Researcher: How does the starting design, a 75-residue minibinder, sit on its target, a helix-turn-helix transcriptional regulator?

Target: MTEGPARNGNLLGSFIRAQRQMANLSLRELSALTEISNPYLSQIERGLSEPSARVLKSIAQALNLSAEALFAQAGLMPESPPRDDNSTETAIRTDSRLSESQKLALLAVYRSYVAAGDHRDNDGRAEP

Starting design: SALEEFKEAVRKRYIRILIEGPTEEAIEEALALIRRGLKRVLKSDDPAERREARSFARRYTASLEQLRARLRANN

Modeller: Mainly through helix 1, which lies across the target's Phe71 and Met77, flanked by target Lys57 and Glu68. Binder helix 3 meets the target loop from Met77 to Glu79. All structures and binding changes here are computed predictions, not laboratory measurements.

Researcher: Binder Tyr60, in helix 3, rests against target Met77 and Pro78. Does Tyr60 to Leu make the association less stable?

Modeller: Yes, it is predicted to be far less stable, with no reliable placement of the binder. Leucine probably cannot replace the broad ring against this loop. Tyr60 stays.

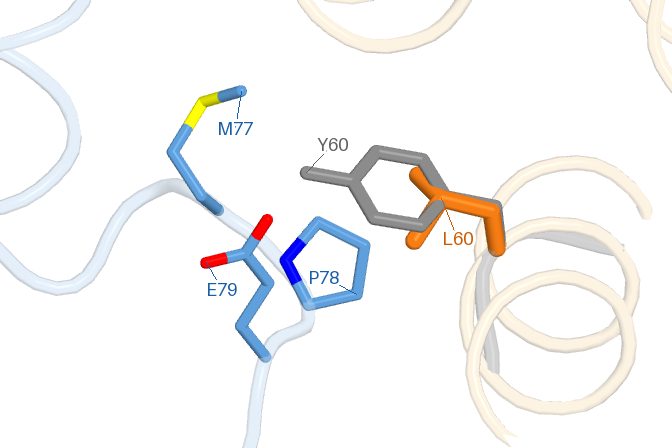
Tyr60 to Leu is laid onto the earlier pose, with the old side chain gray, the new one orange, and target Met77, Pro78 and Glu79 blue. Throughout, dashed lines are the polar contacts of just the one model drawn; the discussion ignores those that don't recur across predictions.

Researcher: Binder Glu8 lies near the like-charged target Glu68, while Pro47 and Arg51 in helix 3 make no lasting contact. Is binding up, down or flat after Glu8 to Leu, Pro47 to Ile and Arg51 to Met?

Modeller: Flat, in the prediction. Leu8 only grazes Glu68, and the other two remain unengaged. Removing the like charge seems to offer little, and the starting design stands.

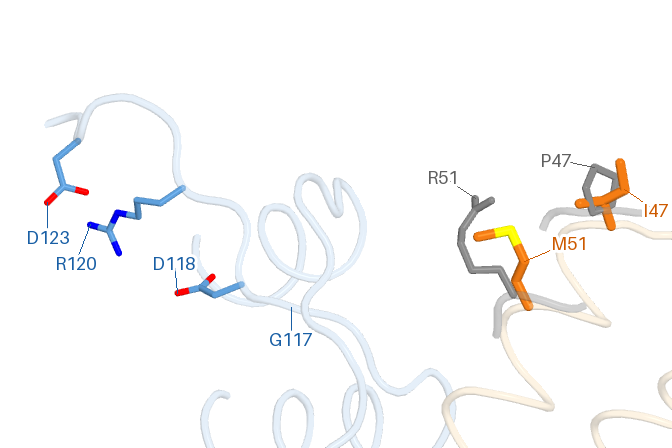
Arg51 to Met and Pro47 to Ile appear with target Gly117, Asp118, Arg120 and Asp123.

Researcher: Binder Ile19, in helix 1, touches target Lys57 and Phe71. Is Ile19 to Arg deleterious?

Modeller: Yes, predicted binding is far weaker, so it is dropped. No dependable pose emerges, but a long, positive side chain would plausibly be repelled by Lys57.

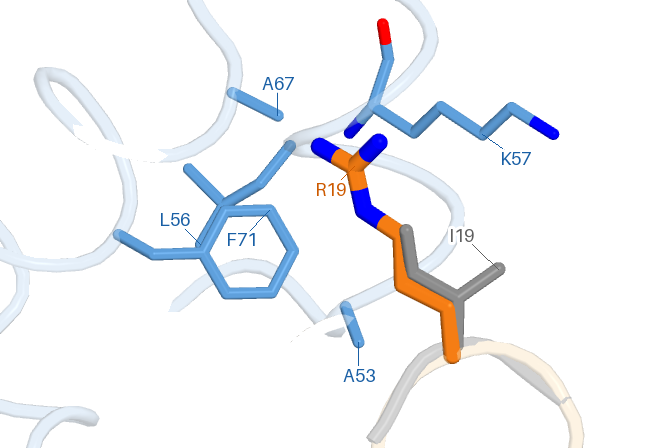
Ile19 to Arg is laid onto the earlier pose beside target Ala53, Lys57 and Phe71.

Researcher: Binder Tyr14, in helix 1, lies against target Met77 and Pro78. What's the verdict on Tyr14 to Trp?

Modeller: Favourable: predicted binding improves. Trp14 keeps both contacts and adds a hydrogen bond to the backbone of target Leu76, although binder Tyr60 loses Met77. The indole probably suits the loop by offering both a broad face and an NH donor. This becomes the best design so far.

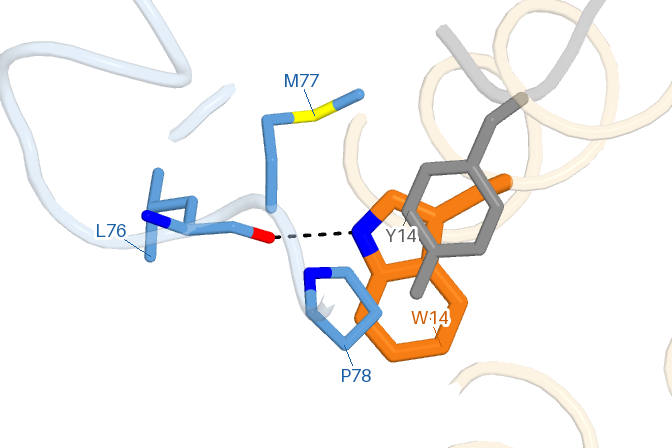
Tyr14 to Trp appears with target Leu76, Met77 and Pro78.

Researcher: Binder Arg16 has no steady partner, while Ile19 now touches target Ala53, Lys57 and Phe71, with a backbone hydrogen bond to Arg54. Arg16 to Asp with Ile19 to Ala: gain, loss or wash?

Modeller: A predicted gain, and both carry forward. Asp16 forms a salt bridge with Lys57, while Ala19 keeps only the Lys57 contact. The charge pair may outweigh the lost packing, but the two mutations' effects are not separated.

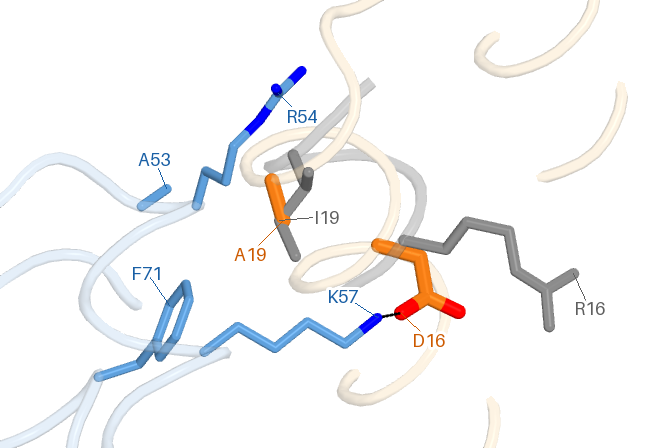
Ile19 to Ala and Arg16 to Asp appear with target Ala53, Arg54, Lys57 and Phe71.

Researcher: Along the target loop, binder Trp14 contacts Leu76 through Pro78, binder Phe56 touches Glu79, and binder Ser63 touches Pro78. What happens with Trp14 to Ser, Phe56 to Arg and Ser63 to Val?

Modeller: Binding is expected to go down, so none is kept. The binder sits differently: Ser14 meets target Ala67, Leu70 and Phe71, Val63 meets target Phe71, and Arg56 brushes target Glu68. Losing two aromatic rings may release the loop.

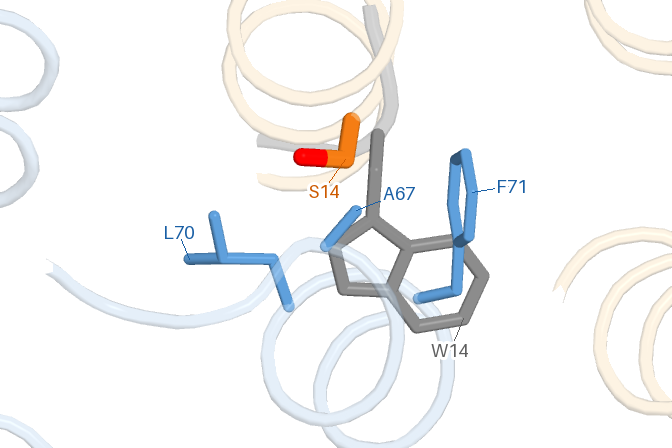
Trp14 to Ser appears with target Ala67, Leu70 and Phe71, the old binder laid onto the new pose.

Researcher: Binder Lys12, in helix 1, just reaches target Glu68. Does Lys12 to Met make the association less stable?

Modeller: No, modelled stability is about the same. Methionine makes similarly faint contact, suggesting that the charge here contributes little. Lys12 stays.

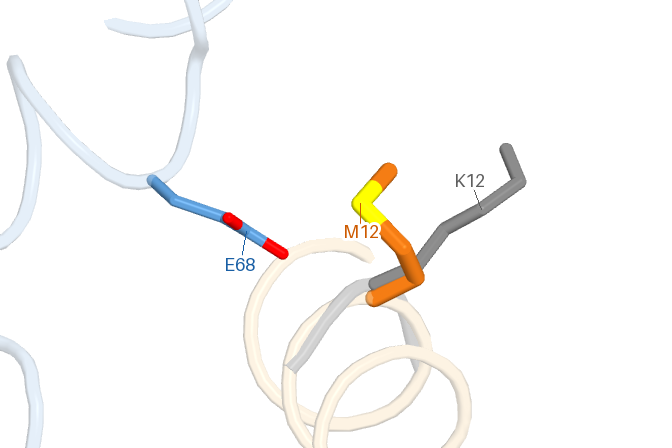
Lys12 to Met appears with target Glu68.

Researcher: Binder Arg11 lies against target Glu68 and Met77 and forms a salt bridge with Glu79. Binder Ile17 and Arg70 have no steady contacts. Up, down or flat after Arg11 to Lys, Ile17 to Val and Arg70 to Lys?

Modeller: Predicted binding is up, making this the best design so far. Lys11 keeps the packing but pairs with Glu68 instead, and binder Arg59 gains target Ser80. Val17 and Lys70 remain unengaged. The shorter lysine may fit Glu68 better, though the gain belongs to the three mutations together.

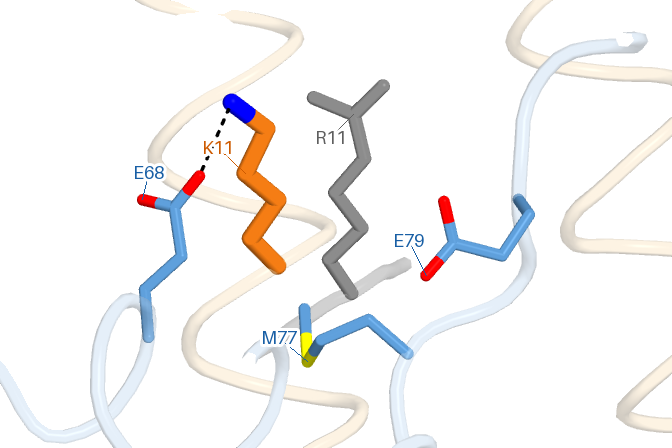
Arg11 to Lys appears with target Glu68, Met77 and Glu79.

Researcher: Binder Ala19 now touches target Ala53 and Lys57, and binder Ser63 still meets target Pro78. Is Ala19 to Val with Ser63 to Ala deleterious?

Modeller: No, it is predicted to be neutral, and neither is adopted. The pose shifts, Ala63 keeps Pro78, and Val19 adds target Arg54 and Phe71, with a backbone hydrogen bond to Arg54. The extra contacts bring no evident benefit.

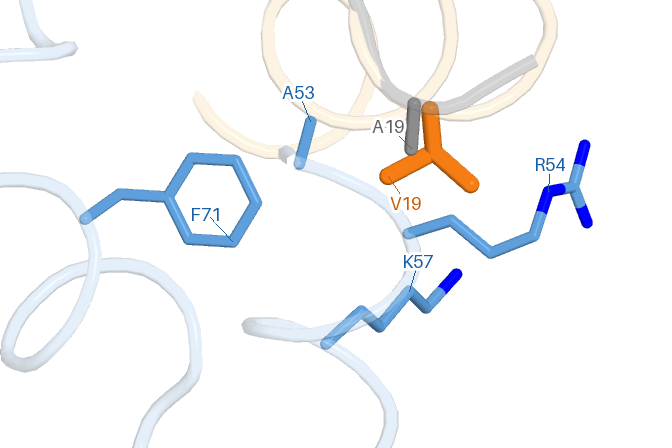
Ala19 to Val appears with target Ala53, Arg54, Lys57 and Phe71, the old binder laid onto the new pose.

Researcher: And the verdict on binder Ser63 to Ala alone, beside target Pro78?

Modeller: Neutral, with computed binding essentially unchanged. Alanine also touches the proline, so the hydroxyl seems dispensable. The best design so far retains serine.

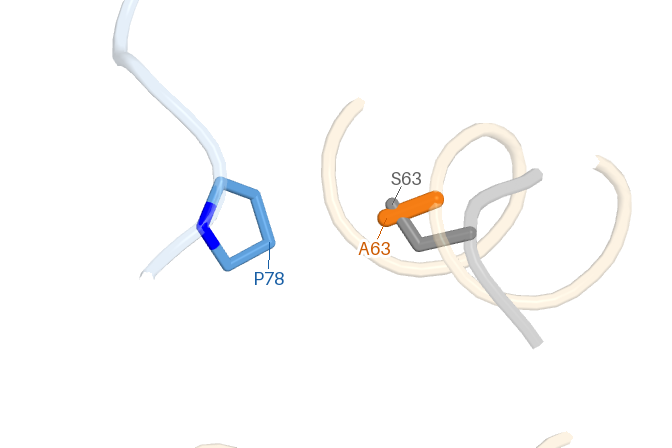
Ser63 to Ala appears with target Pro78.

Researcher: Binder Ile15 nestles among target Ala67, Glu68, Phe71 and Met77, and binder Ala19 against target Ala53 and Lys57. Ile15 to Trp with Ala19 to Asp: gain, loss or wash?

Modeller: A large predicted loss, without a trustworthy pose, so both are discarded. Tryptophan may overfill the space, and aspartate may be costly to shield from water. Either could be responsible.

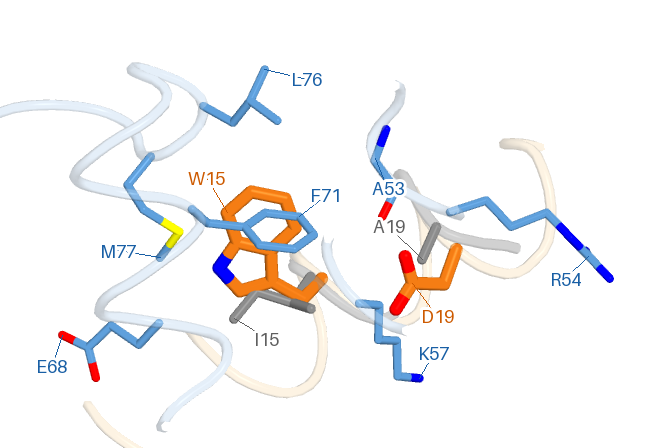
Ile15 to Trp and Ala19 to Asp are laid onto the earlier pose beside target Ala53, Lys57, Glu68, Phe71 and Met77.

Researcher: Binder Arg59 runs along target Pro78, Glu79 and Ser80. What happens with Arg59 to Phe, plus Ile15 to Tyr at that same Phe71 and Met77 patch?

Modeller: Predicted binding falls steeply, and the binder's position becomes uncertain. Tyrosine may crowd the patch, or phenylalanine may suit the polar end of the loop poorly. Neither is kept.

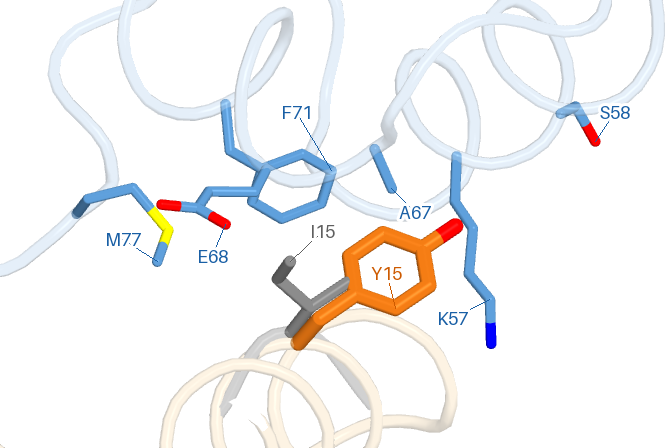
Ile15 to Tyr is laid onto the earlier pose beside target Ala67, Glu68, Phe71 and Met77.

Researcher: Binder Trp14 bonds to target Leu76 and covers Met77 and Pro78, while binder Ala19 meets target Ala53 and Lys57. Does Trp14 to Tyr with Ala19 to Val make the association less stable?

Modeller: Yes, modelled stability drops, so both are set aside. Tyr14 keeps the packing but loses the hydrogen bond. Val19 again adds target Arg54 and Phe71, and binder Tyr60 regains Met77. Since valine seemed tolerated earlier and tryptophan helped alone, losing the indole is the likelier cause.

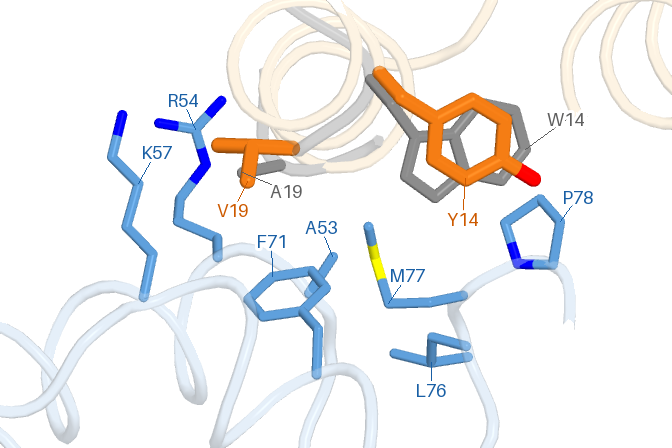
Ala19 to Val and Trp14 to Tyr appear with target Arg54, Phe71, Leu76, Met77 and Pro78.

Researcher: Binder Lys11 pairs with target Glu68 and touches Met77, while binder Arg59 spans target Pro78 to Ser80. Up, down or flat after Lys11 to Ser and Arg59 to Lys?

Modeller: Flat, as modelled, and neither carries forward. Ser11 still touches Glu68 but loses the salt bridge and Met77, while Lys59 loses only Ser80. That salt bridge therefore appears not to be essential.

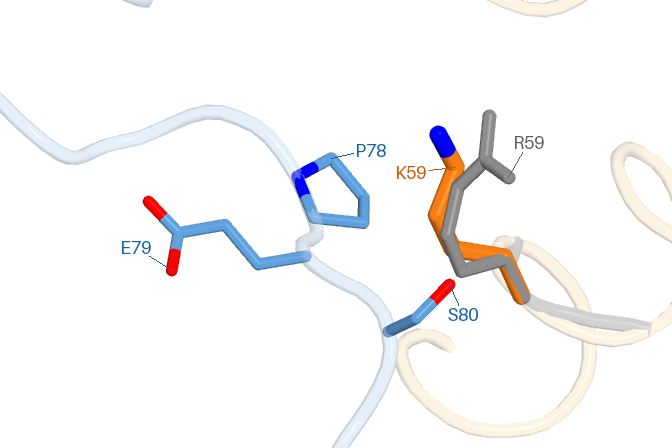
Arg59 to Lys appears with target Pro78, Glu79 and Ser80, the old binder laid onto the new pose.

Researcher: In the binder, Asp16 pairs with target Lys57, Ala48 has no steady contact, and Tyr60 rests on target Pro78. Is combining Asp16 to Leu, Ala48 to Lys and Tyr60 to Ser deleterious?

Modeller: Yes, severely so in the prediction, which finds no convincing pose. Removing both a charge pair and a ring plausibly weakens two sides of the interface, though the blame cannot be divided. All three are dropped.

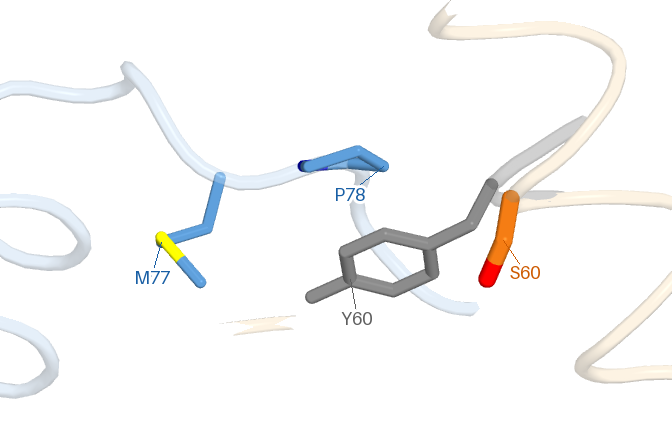
Tyr60 to Ser is laid onto the earlier pose beside target Met77 and Pro78.

Researcher: Binder Ile15 occupies the target's Phe71 and Met77 patch, Glu20 lacks a steady partner, and Tyr60 meets target Pro78. What's the verdict on Ile15 to Leu, Glu20 to Gln and Tyr60 to Ile?

Modeller: Unfavourable, with far weaker predicted binding and no reliable pose, so none is kept. Losing the Tyr60 ring could be enough, as it seemed to be earlier, which leaves leucine's fit at position 15 unresolved.

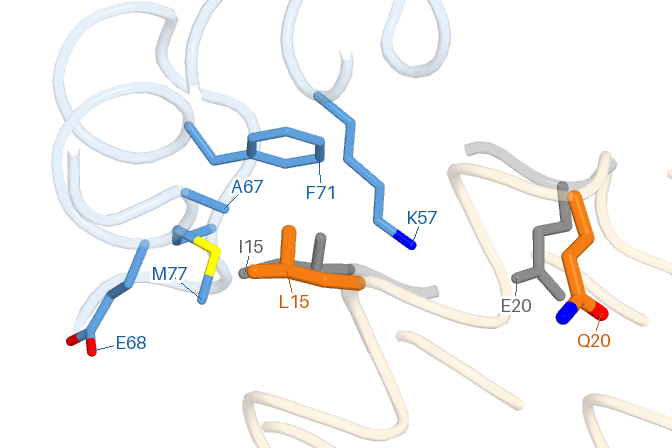
Ile15 to Leu and Glu20 to Gln are laid onto the earlier pose beside target Lys57, Ala67, Glu68, Phe71 and Met77.

Researcher: Take that unengaged helix 1 position alone. Glu20 to Trp: gain, loss or wash?

Modeller: A predicted loss, so Glu20 stays. Trp20 gains contact with target Arg54, which does not explain the decline. Perhaps a negative charge is more useful near that arginine.

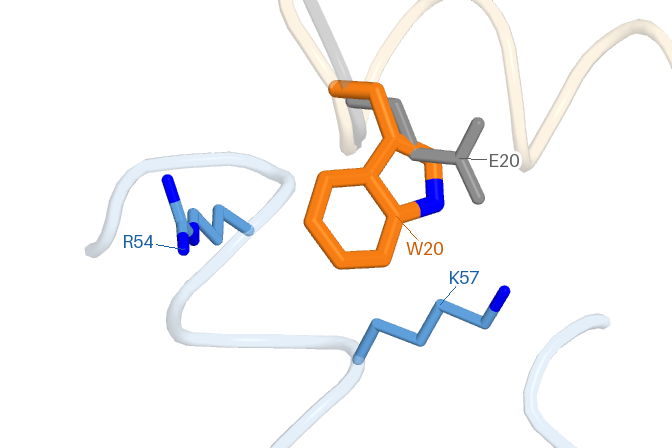
Glu20 to Trp appears with target Arg54 and Lys57.

Researcher: Binder Lys11 has its salt bridge to target Glu68 and its contact with Met77. What happens with Lys11 to Phe?

Modeller: Binding is expected to fall sharply, so lysine stays. Phe11 touches both residues without the bridge, the pose shifts, and binder Ile15 trades target Met77 for Lys57. Because serine also lacked the bridge and was tolerated, the rigid ring displacing the helix is a likelier explanation than lost charge.

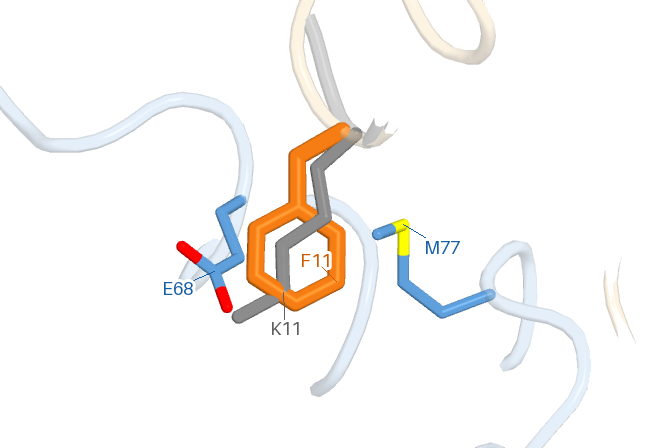
Lys11 to Phe appears with target Glu68 and Met77, the old binder laid onto the new pose.

Researcher: Binder Glu8 remains near target Glu68, while Glu49 and Gln66 in helix 3 make no lasting contact. Do Glu8 to Ala, Glu49 to Val and Gln66 to Lys make the association less stable?

Modeller: No, predicted stability is about the same, and they are not adopted. None of the new residues engages the target steadily. Again, the neighbouring negative charges seem to cost little.

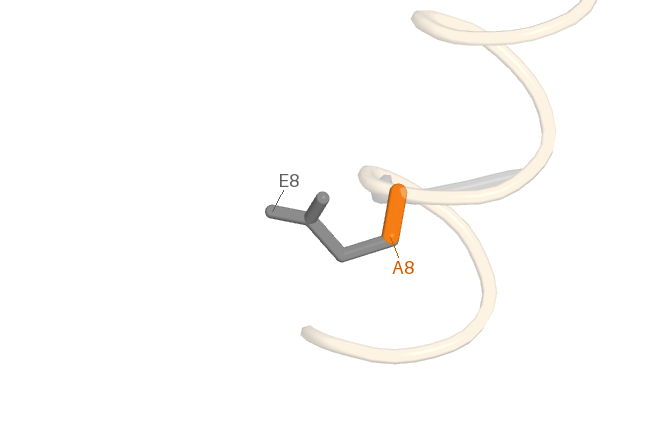
Glu8 to Ala appears with the old binder laid onto the new pose and no target residue near enough to draw.

Researcher: Which design is best overall?

Modeller: The one combining Arg11 to Lys, Tyr14 to Trp, Arg16 to Asp, Ile17 to Val, Ile19 to Ala and Arg70 to Lys. Its interface is confidently modelled, and its predicted binding is far better than the starting design's.

Its sequence: SALEEFKEAVKKRWIDVLAEGPTEEAIEEALALIRRGLKRVLKSDDPAERREARSFARRYTASLEQLRAKLRANN

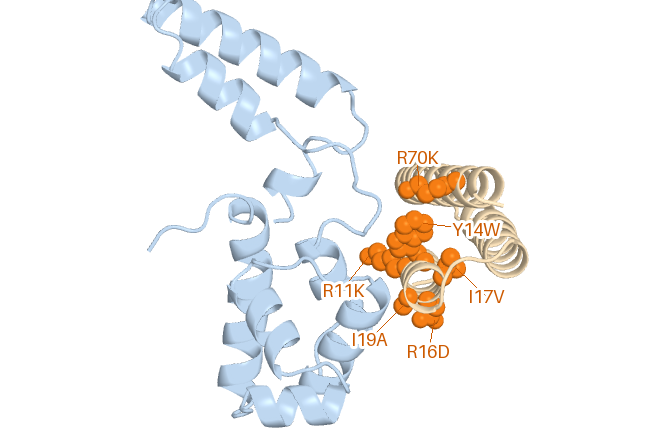
The whole final complex shows the target in pale blue and the binder in pale orange, with side chains that differ from the start as orange spheres.

Researcher: What does this target want from a binder?

Modeller: The predictions favour a hydrophobic centre, with binder Ile15 against target Phe71 and Met77, and binder Leu18 also on Phe71. They favour aromatic rings along the target loop: binder Trp14 bonding to the Leu76 backbone, and binder Tyr60 against Pro78. On the flanks, binder Asp16 pairs with target Lys57, and binder Lys11 with target Glu68, though that second pair seems optional. Alanine or valine fits binder position 19, arginine or lysine fits 59, and serine or alanine fits 63.

They argue against arginine at binder position 19, phenylalanine at 11, tryptophan at 20 and removing the ring at 60. Large aromatics at 15 also look risky, though they appear only alongside other mutations. Added contacts alone do not assure better predicted binding; the side chain's size and charge have to suit its neighbours.